Scientist: The target is ribonuclease P protein component 2 from a Candidatus Bathyarchaeota archaeon: MRRRYMLVKIDSEKGVDGRDFQNAVWSSIICLFGEYGASQVEVNLIEYDREKGTAILRCPHKALSIVRAAMAAITRINNVEAAVHVLLVSGTLRALRKKSEEIFMRGKTKSNMLKQS

The starting nanobody, numbered sequentially along its chain, is: EVQLLESGGGEVQPGGSLRLSCAASGFTFSNYPMSWYRQAPGKQREWVSVILLRGNTFYAESVKGRFTISRDNAKNTLYLQMSSLRAEDTAVYYCAKQKSPFRLSLREENYYWGQGTLVTVKP

The two are predicted to dock like this:
Amino acid sequence: MRRRYMLVKIDSEKGVDGRDFQNAVWSSIICLFGEYGASQVEVNLIEYDREKGTAILRCPHKALSIVRAAMAAITRINNVEAAVHVLLVSGTLRALRKKSEEIFMRGKTKSNMLKQS
Amino acid sequence: EVQLLESGGGEVQPGGSLRLSCAASGFTFSNYPMSWYRQAPGKQREWVSVILLRGNTFYAESVKGRFTISRDNAKNTLYLQMSSLRAEDTAVYYCAKQKSPFRLSLREENYYWGQGTLVTVKP
């Protein structure tokens, strides 16, 4: 079975706990697609970084559109306003991490320029 | 070692109620979504209900409004309150734990299973 890896960004005014994010994704999939649609997908949380507000998810290739729609539909996580954006999609974790490092370095440089640290 | 021990099954009249319990050990109970499945004689095992980490609950359409899943993280126990029982609810009921705390799936291959507890609703 072919897999897809997604780098996602969780934007919220507060830090989002990984358990709350996991709960939100699961709830969105069930709410949008019911038990029937949800039984056809498998989503693994590979990595979660609370400080960066990022996560890496894996799902079957055929479930990618379902999972992307479910994340786009998230507007609240643990009753706090949030948005979930898919930044990258890759067929391998290695390729995803390589591309993610480029985005992280660009974002880190930009963030450092804005802070007085 | 993951251990799941169901109890509370038995014989009941149509319209009756039962409360199933599942004692869990060998893992950090509060870190996992927990599910109930059931298998009627001669049929495939089917999903009944799931309770997520923050208490969100979801039900198969056939049991919605009649069954209530709950958990007590302090006691490492999962519950299924069954009401308005019908003959078609006769099955072995299984407590189920996701194999990984980071896997979101209703697919039965992704779960560890208890031994089951038999519920018989007499016609």
């Amino acid at each position: 079975m072919r897999r897809r890896y997604m780098l996602v960004k969780i934007d919220s005014e507060k830090g989002v706990d990984g358990r709350d994010f996991q709960n939100a994704v699961w709830s969105s999939i069930i709410c949008l697609f019911g038990e029937y649609g949800a039984s056809q997908v498998e989503v693994n949380l590979i990595e979660y970084d609370r400080e960066k507000g990022t996560a890496i998810l894996r799902c079957p290739h055929k479930a990618l559109s379902i999972v992307r729609a479910a994340m786009a539909a998230i507007t609240r996580i643990n009753n706090v306003e949030a948005a979930v954006h898919v930044l990258l999609v890759s067929g391998t974790l290695r390729a995803l991490r390589k591309k993610s490092e480029e985005i992280f370095m660009r974002g880190k440089t930009k963030s450092n320029m804005l802070k007085q640290s | 070692e993951v251990q799941l021990l169901e109890s509370g099954g038995g014989e009941v009249q149509p319209g009756g109620s039962l409360r199933l319990s599942c004692a869990a050990s060998g893992f950090t109970f509060s870190n996992y979504p927990m599910s109930w499945y059931r298998q009627a004689p001669g049929k495939q095992r089917e999903w009944v209900s799931v309770i997520l980490l923050r208490g969100n609950t979801f039900y198969a359409e056939s049991v919605k409004g009649r069954f209530t899943i709950s958990r007590d993280n302090a006691k490492n126990t999962l519950y299924l309150q069954m009401s308005s029982l019908r003959a078609e609810d006769t099955a072995v009921y299984y407590c189920a734990k996701q194999k990984s705390p980071f896997r979101l799936s209703l697919r039965e291959e992704n779960y560890y299973w208890g031994q089951g507890t038999l519920v018989t609703v007499k016609p």

Every structure and outcome here is a computed prediction, and nothing rests on measured binding.

What comes of changing the binder's asparagine 31 to leucine in CDR1, with phenylalanine 102 to methionine and serine 105 to methionine in CDR3?

Colleague: That variant is inferior by the score, so the starting design remains the baseline. Neither has a reliable placement on the target, so contacts cannot say why.

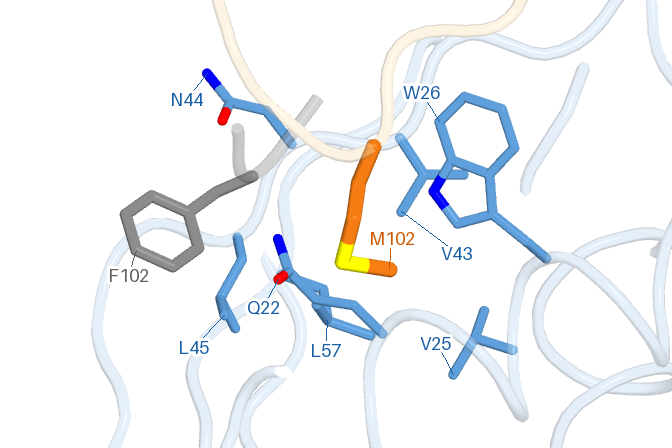
Phenylalanine 102 to methionine, with the old binder laid onto the new pose: old side chain gray, new one orange, and target residues, including Trp26 and Leu45, blue. The close-ups each come from a single predicted structure, whose polar contacts are dashed; a bond that most other predictions lack is treated as absent in the text.

Scientist: And arginine 54 to lysine with asparagine 56 to threonine, in CDR2?

Colleague: The pair is predicted to destabilize the complex. Charge and polarity are preserved, but the binding geometry stays uncertain.

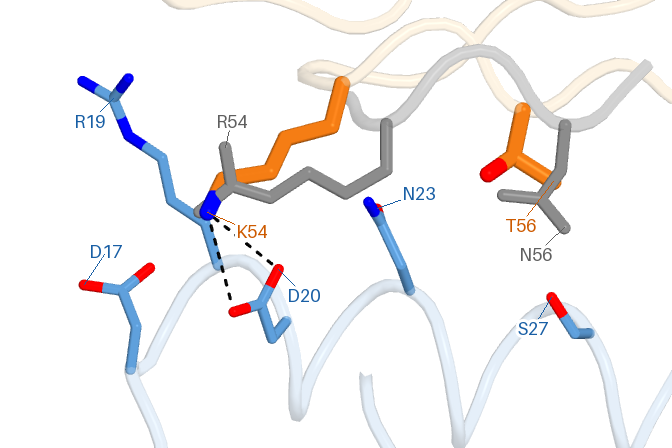
Arginine 54 to lysine and asparagine 56 to threonine, near target Asp17, Asp20 and Asn23.

Scientist: What about arginine 54 to serine alone?

Colleague: It too is inferior by the score. A long, positive side chain goes, with no dependable pose to show what it touches.

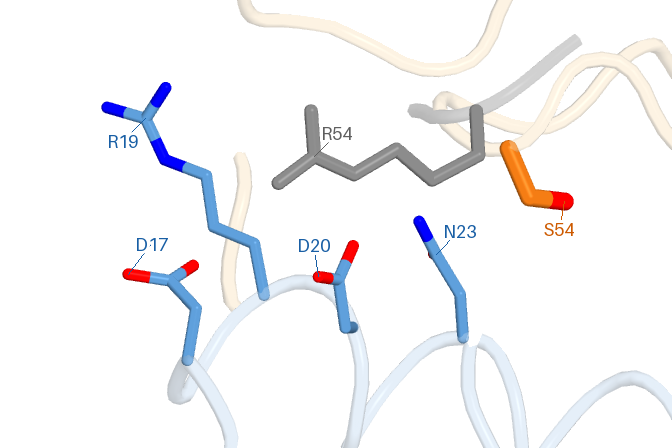
Arginine 54 to serine, near target Asp17 and Asp20.

Scientist: Leucine 106 to tyrosine and arginine 107 to tyrosine, in CDR3?

Colleague: These are predicted to destabilize the complex. With both aromatic rings added, the binder still has no settled position.

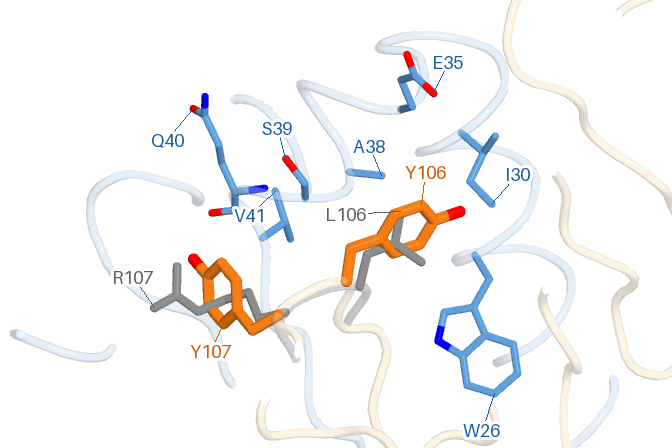
Leucine 106 and arginine 107 to tyrosine, near target Trp26, Glu35 and Ser39.

Scientist: How does leucine 52 to valine fare, in CDR2?

Colleague: By the score, it is inferior. The side chain is shorter, but the placement is too uncertain to explain the result.

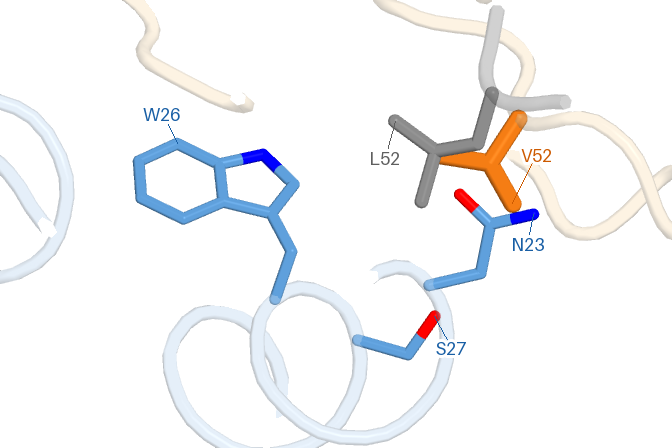
Leucine 52 to valine, near target Trp26 and Ser27.

Scientist: And phenylalanine 102 to threonine?

Colleague: This is predicted to stabilize the complex greatly, and it becomes the baseline. A well-defined pose appears, in which Thr102 hydrogen-bonds to target Asn44 and pairs backbone to backbone with target Leu45. Both lie in a strand, and a small polar side chain may let CDR3 approach it where a bulky ring cannot.

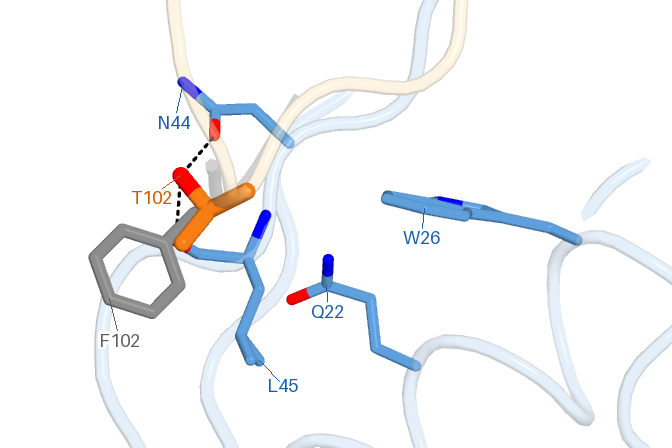
Phenylalanine 102 to threonine, near target Asn44 and Leu45.

Scientist: From there, threonine 102 to asparagine with arginine 103 to histidine?

Colleague: The variant is far inferior by the score, and its pose becomes unreliable. In the baseline, Thr102 holds the strand while Arg103 forms a salt bridge with target Glu42. Either replacement could be responsible.

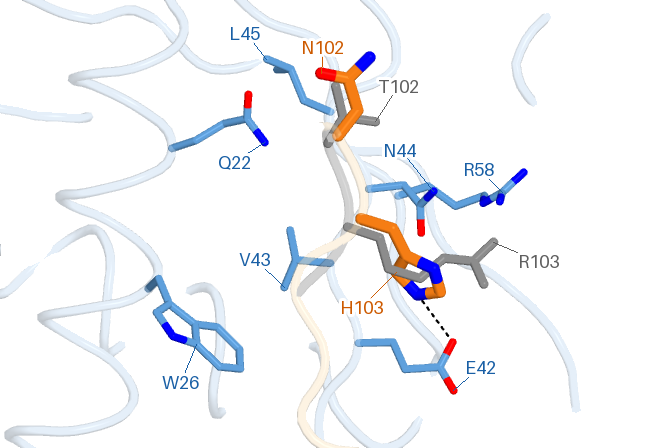
Threonine 102 to asparagine and arginine 103 to histidine, near target Glu42, Asn44 and Leu45.

Scientist: What does arginine 103 to threonine do?

Colleague: It comes out about level, so the baseline stays. Thr103 still rests against target Glu42, trading the salt bridge for a hydrogen bond to target Asn44 and removing a positive charge near target Arg58. Binder Leu106 also loses contact with target Ser39. The gains and losses plausibly cancel.

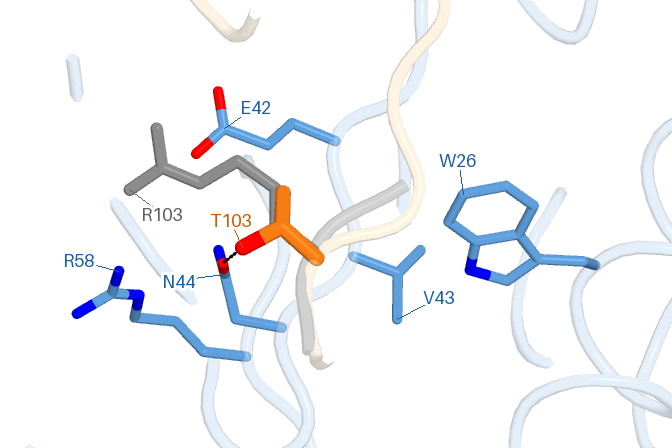
Arginine 103 to threonine, near target Glu42, Asn44 and Arg58.

Scientist: Arginine 54 to glycine with threonine 102 to phenylalanine?

Colleague: Strong destabilization is predicted, with no trustworthy pose. Glycine cannot make Arg54's salt bridges to target Asp17 and Asp20, though restoring the starting phenylalanine might alone explain the drop.

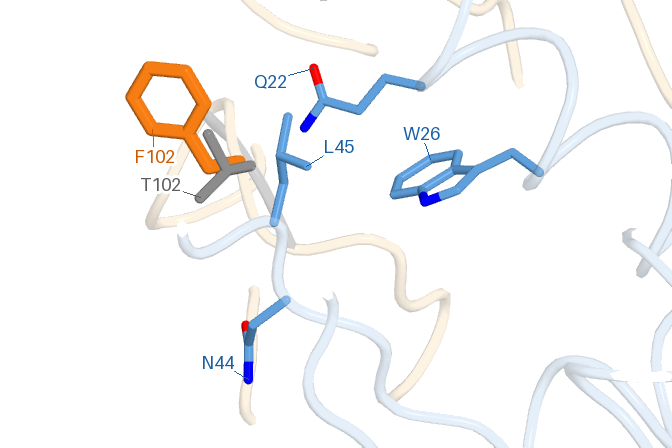
Threonine 102 to phenylalanine, near target Asn44 and Leu45.

Scientist: What about phenylalanine 29 to valine in CDR1, with leucine 104 to phenylalanine and arginine 107 to serine in CDR3?

Colleague: This variant is superior by the score, and all three changes enter the baseline. Like the leucine, Phe104 contacts target Trp26 and pairs with the backbone of target Val43, but its other packing shifts from Val43 to target Ile30. The ring may suit that hydrophobic helix face. Position 29 makes no lasting target contact and 107 only grazes target Ser39, before and after, but no single change can take the credit.

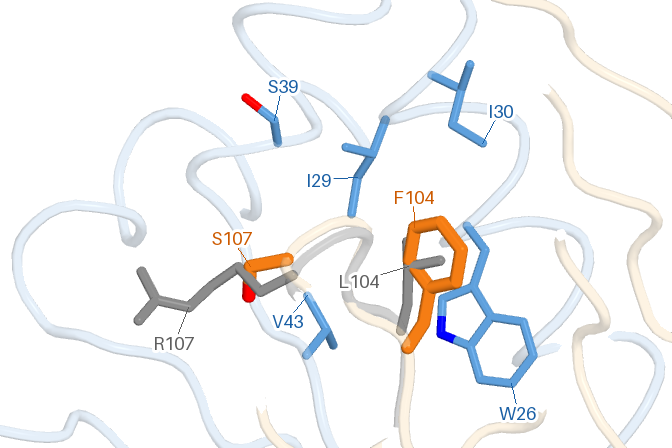
Leucine 104 to phenylalanine and arginine 107 to serine, near target Trp26, Ile30 and Ser39.

Scientist: And arginine 103 to glutamate?

Colleague: The score is essentially unchanged, and Arg103 stays. The salt bridge to target Glu42 becomes a meeting of like charges, and binder Thr102 loses a hydrogen bond to the backbone of target Leu45. Glu103 does lie against target Glu42 and Asn44, so packing may matter more here than charge.

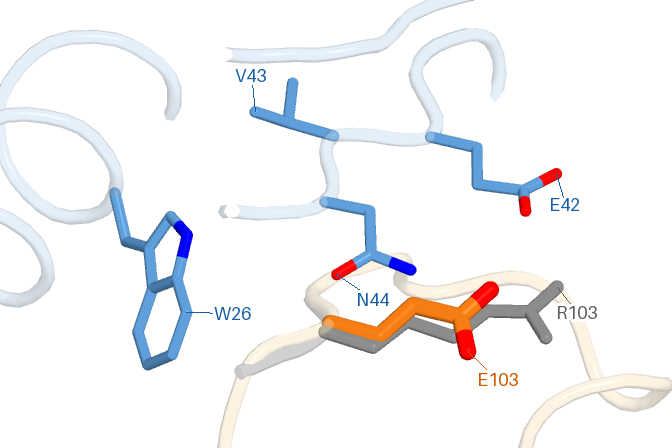
Arginine 103 to glutamate, near target Glu42 and Asn44.

Scientist: Take arginine 54 to glutamine, asparagine 56 to leucine and phenylalanine 104 to leucine together.

Colleague: They are predicted to destabilize the complex severely, leaving its arrangement uncertain. Glutamine lacks the charge for target Asp17 and Asp20, and leucine cannot replace Asn56's hydrogen bond to target Asn23. Since Leu104 allows a clear pose in an earlier baseline, suspicion falls mainly on the CDR2 changes.

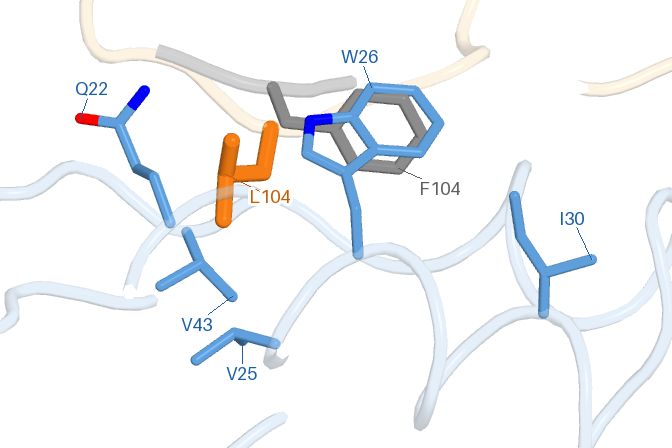
Phenylalanine 104 to leucine, near target Trp26, Ile30 and Val43.

Scientist: What happens with phenylalanine 58 to isoleucine, in CDR2?

Colleague: It is far inferior by the score. Phe58 covers Ser27, Ile30 and Cys31 on the target helix, whereas isoleucine reaches only Ile30. Binder Arg54 and Asn56 also lose their hydrogen bonds to target Asn23, suggesting that the broad ring helps seat the whole loop.

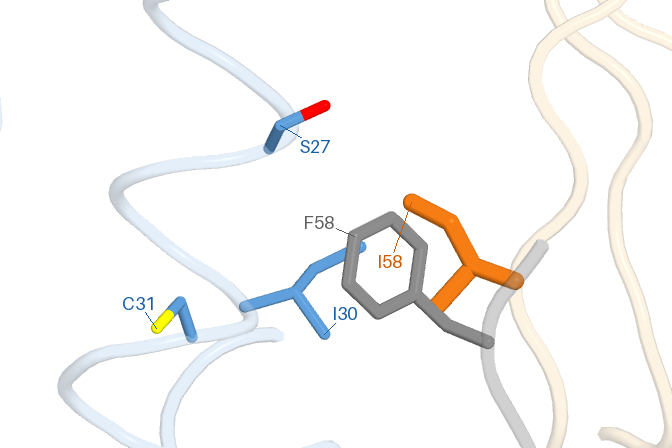
Phenylalanine 58 to isoleucine, near target Ser27, Ile30 and Cys31.

Scientist: Arginine 54 to tyrosine and asparagine 56 to aspartate, plus proline 101 to glycine in CDR3?

Colleague: A large destabilization is predicted, and no clear pose survives. CDR2 loses a positive charge and gains a negative one near the target's aspartates. Pro101 only brushes target Gln22 and Trp26, but glycine could loosen CDR3. These effects cannot be separated.

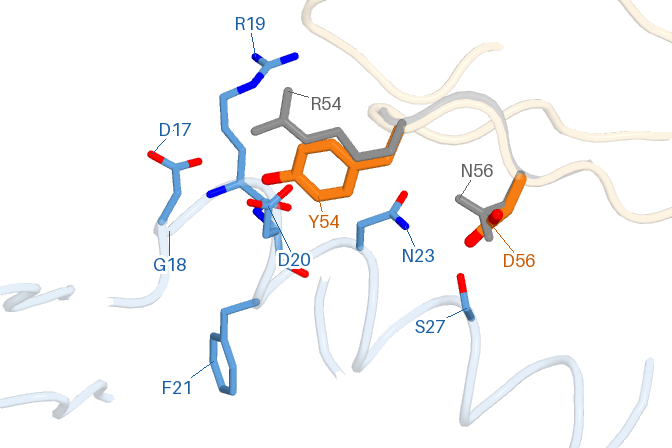
Arginine 54 to tyrosine and asparagine 56 to aspartate, laid onto the earlier design's pose near target Asp17, Asp20 and Asn23.

Scientist: How about asparagine 31 to glutamate, phenylalanine 104 to tryptophan and serine 105 to lysine?

Colleague: By the score this is far inferior, again without a reliable placement. In the baseline, Asn31 hydrogen-bonds to target Arg19 and Ser105 touches target Glu42. The new charges look complementary to those partners, so added bulk at 104 or 105 may be the trouble, but that is a guess.

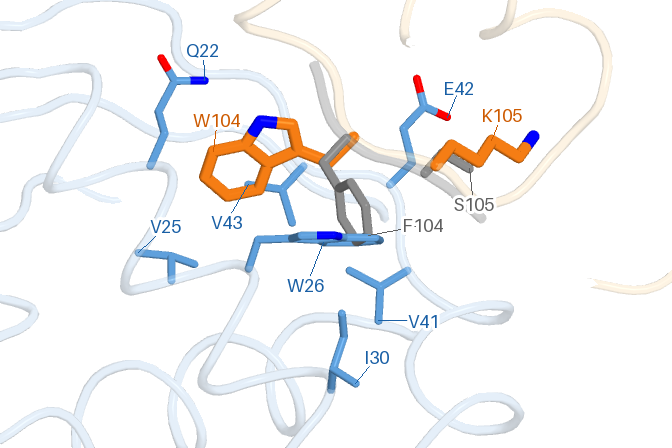
Phenylalanine 104 to tryptophan and serine 105 to lysine, near target Trp26, Glu42 and Val43.

Scientist: And threonine 102 to alanine?

Colleague: That is predicted to destabilize the complex. Alanine keeps the backbone pairing and packing with target Leu45, but loses a further hydrogen bond to that backbone, another to target Asn44, and contact with target Gln22. Binder Asn31 also releases target Arg19. New contacts from binder Arg103 to target Asn44 and binder Phe104 to target Ile29 apparently fall short of compensating. Small size seems to preserve the pose, with threonine's hydroxyl adding to it.

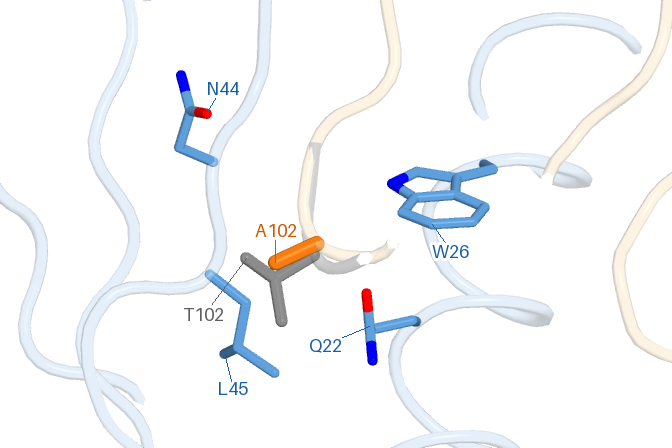
Threonine 102 to alanine, near target Gln22, Asn44 and Leu45.

Scientist: What about arginine 103 to threonine with tyrosine 111 to leucine, both in CDR3?

Colleague: The pair is superior by the score and joins the baseline. Thr103 again exchanges the salt bridge with target Glu42 for a hydrogen bond to target Asn44. Binder Phe104 shifts from target Ile30 to Gln22 and Val25, binder Gln98 replaces Leu53 against target Trp26, and Thr102 gives up a hydrogen bond to target Leu45. Neither residue at 111 steadily touches the target. Because Thr103 alone is neutral in an earlier baseline, Leu111 may act indirectly, or the intervening changes may matter.

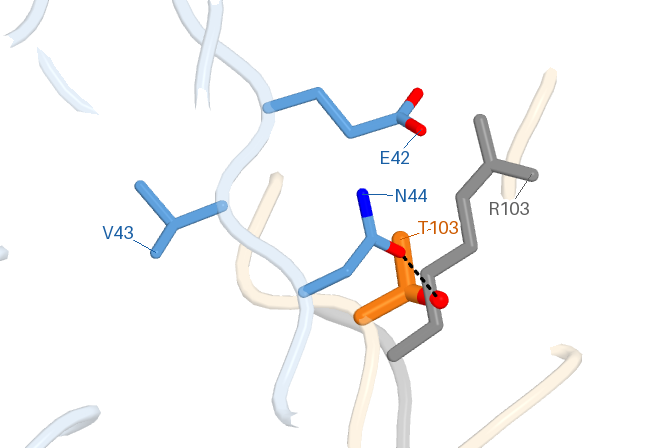
Arginine 103 to threonine, near target Glu42, Val43 and Asn44.

Scientist: And phenylalanine 58 to asparagine?

Colleague: It is predicted to destabilize the complex, so Phe58 stays. Like isoleucine, asparagine keeps target Ile30 but loses Ser27 and Cys31. The packing shifts of binder Leu53, Gln98 and Phe104 reverse, and Thr103 settles against target Asn44. With both a polar and a hydrophobic replacement falling short, the ring's breadth probably matters.

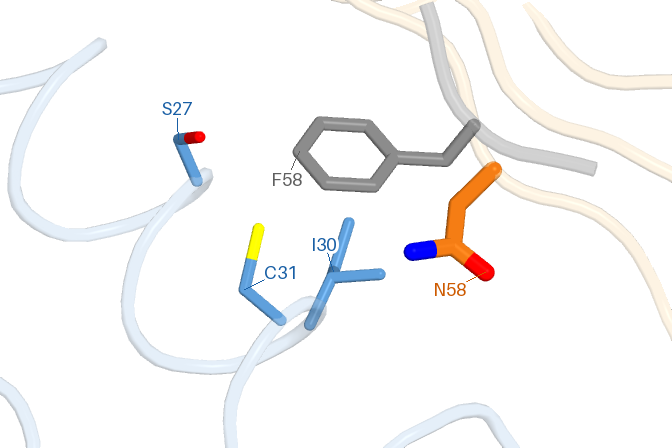
Phenylalanine 58 to asparagine, near target Ser27, Ile30 and Cys31.

Scientist: Which design is best overall?

Colleague: The one carrying Val29, Thr102, Thr103, Phe104, Ser107 and Leu111, which is far superior to the start by the score: EVQLLESGGGEVQPGGSLRLSCAASGFTVSNYPMSWYRQAPGKQREWVSVILLRGNTFYAESVKGRFTISRDNAKNTLYLQMSSLRAEDTAVYYCAKQKSPTTFSLSEENLYWGQGTLVTVKP

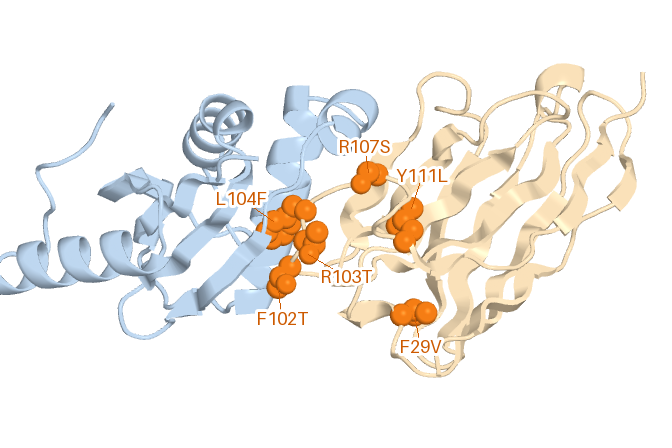
The whole final complex, target pale blue and binder pale orange, with side chains that differ from the start as orange spheres.

Scientist: So what does this target want from a binder?

Colleague: The predictions favor a CDR3 that pairs with the target's backbone, binder positions 102, 104 and 106 meeting target Leu45, Val43 and Ala38. The clearest preference is for a small side chain at 102, ideally threonine. Hydrophobic Phe104 and Leu106 sit against target Trp26, while position 103 tolerates positive, negative or neutral side chains.

In CDR2, they favor a broad aromatic ring at 58 across target Ser27, Ile30 and Cys31. They also support keeping positive Arg54 beside target Asp17 and Asp20, and polar Asn56 beside target Asn23 and Ser27, although that evidence comes mostly from combined changes. Avoid bulk at 102 and smaller side chains at 58, and be wary of removing CDR2's polar contacts or enlarging Phe104 and Ser105 together.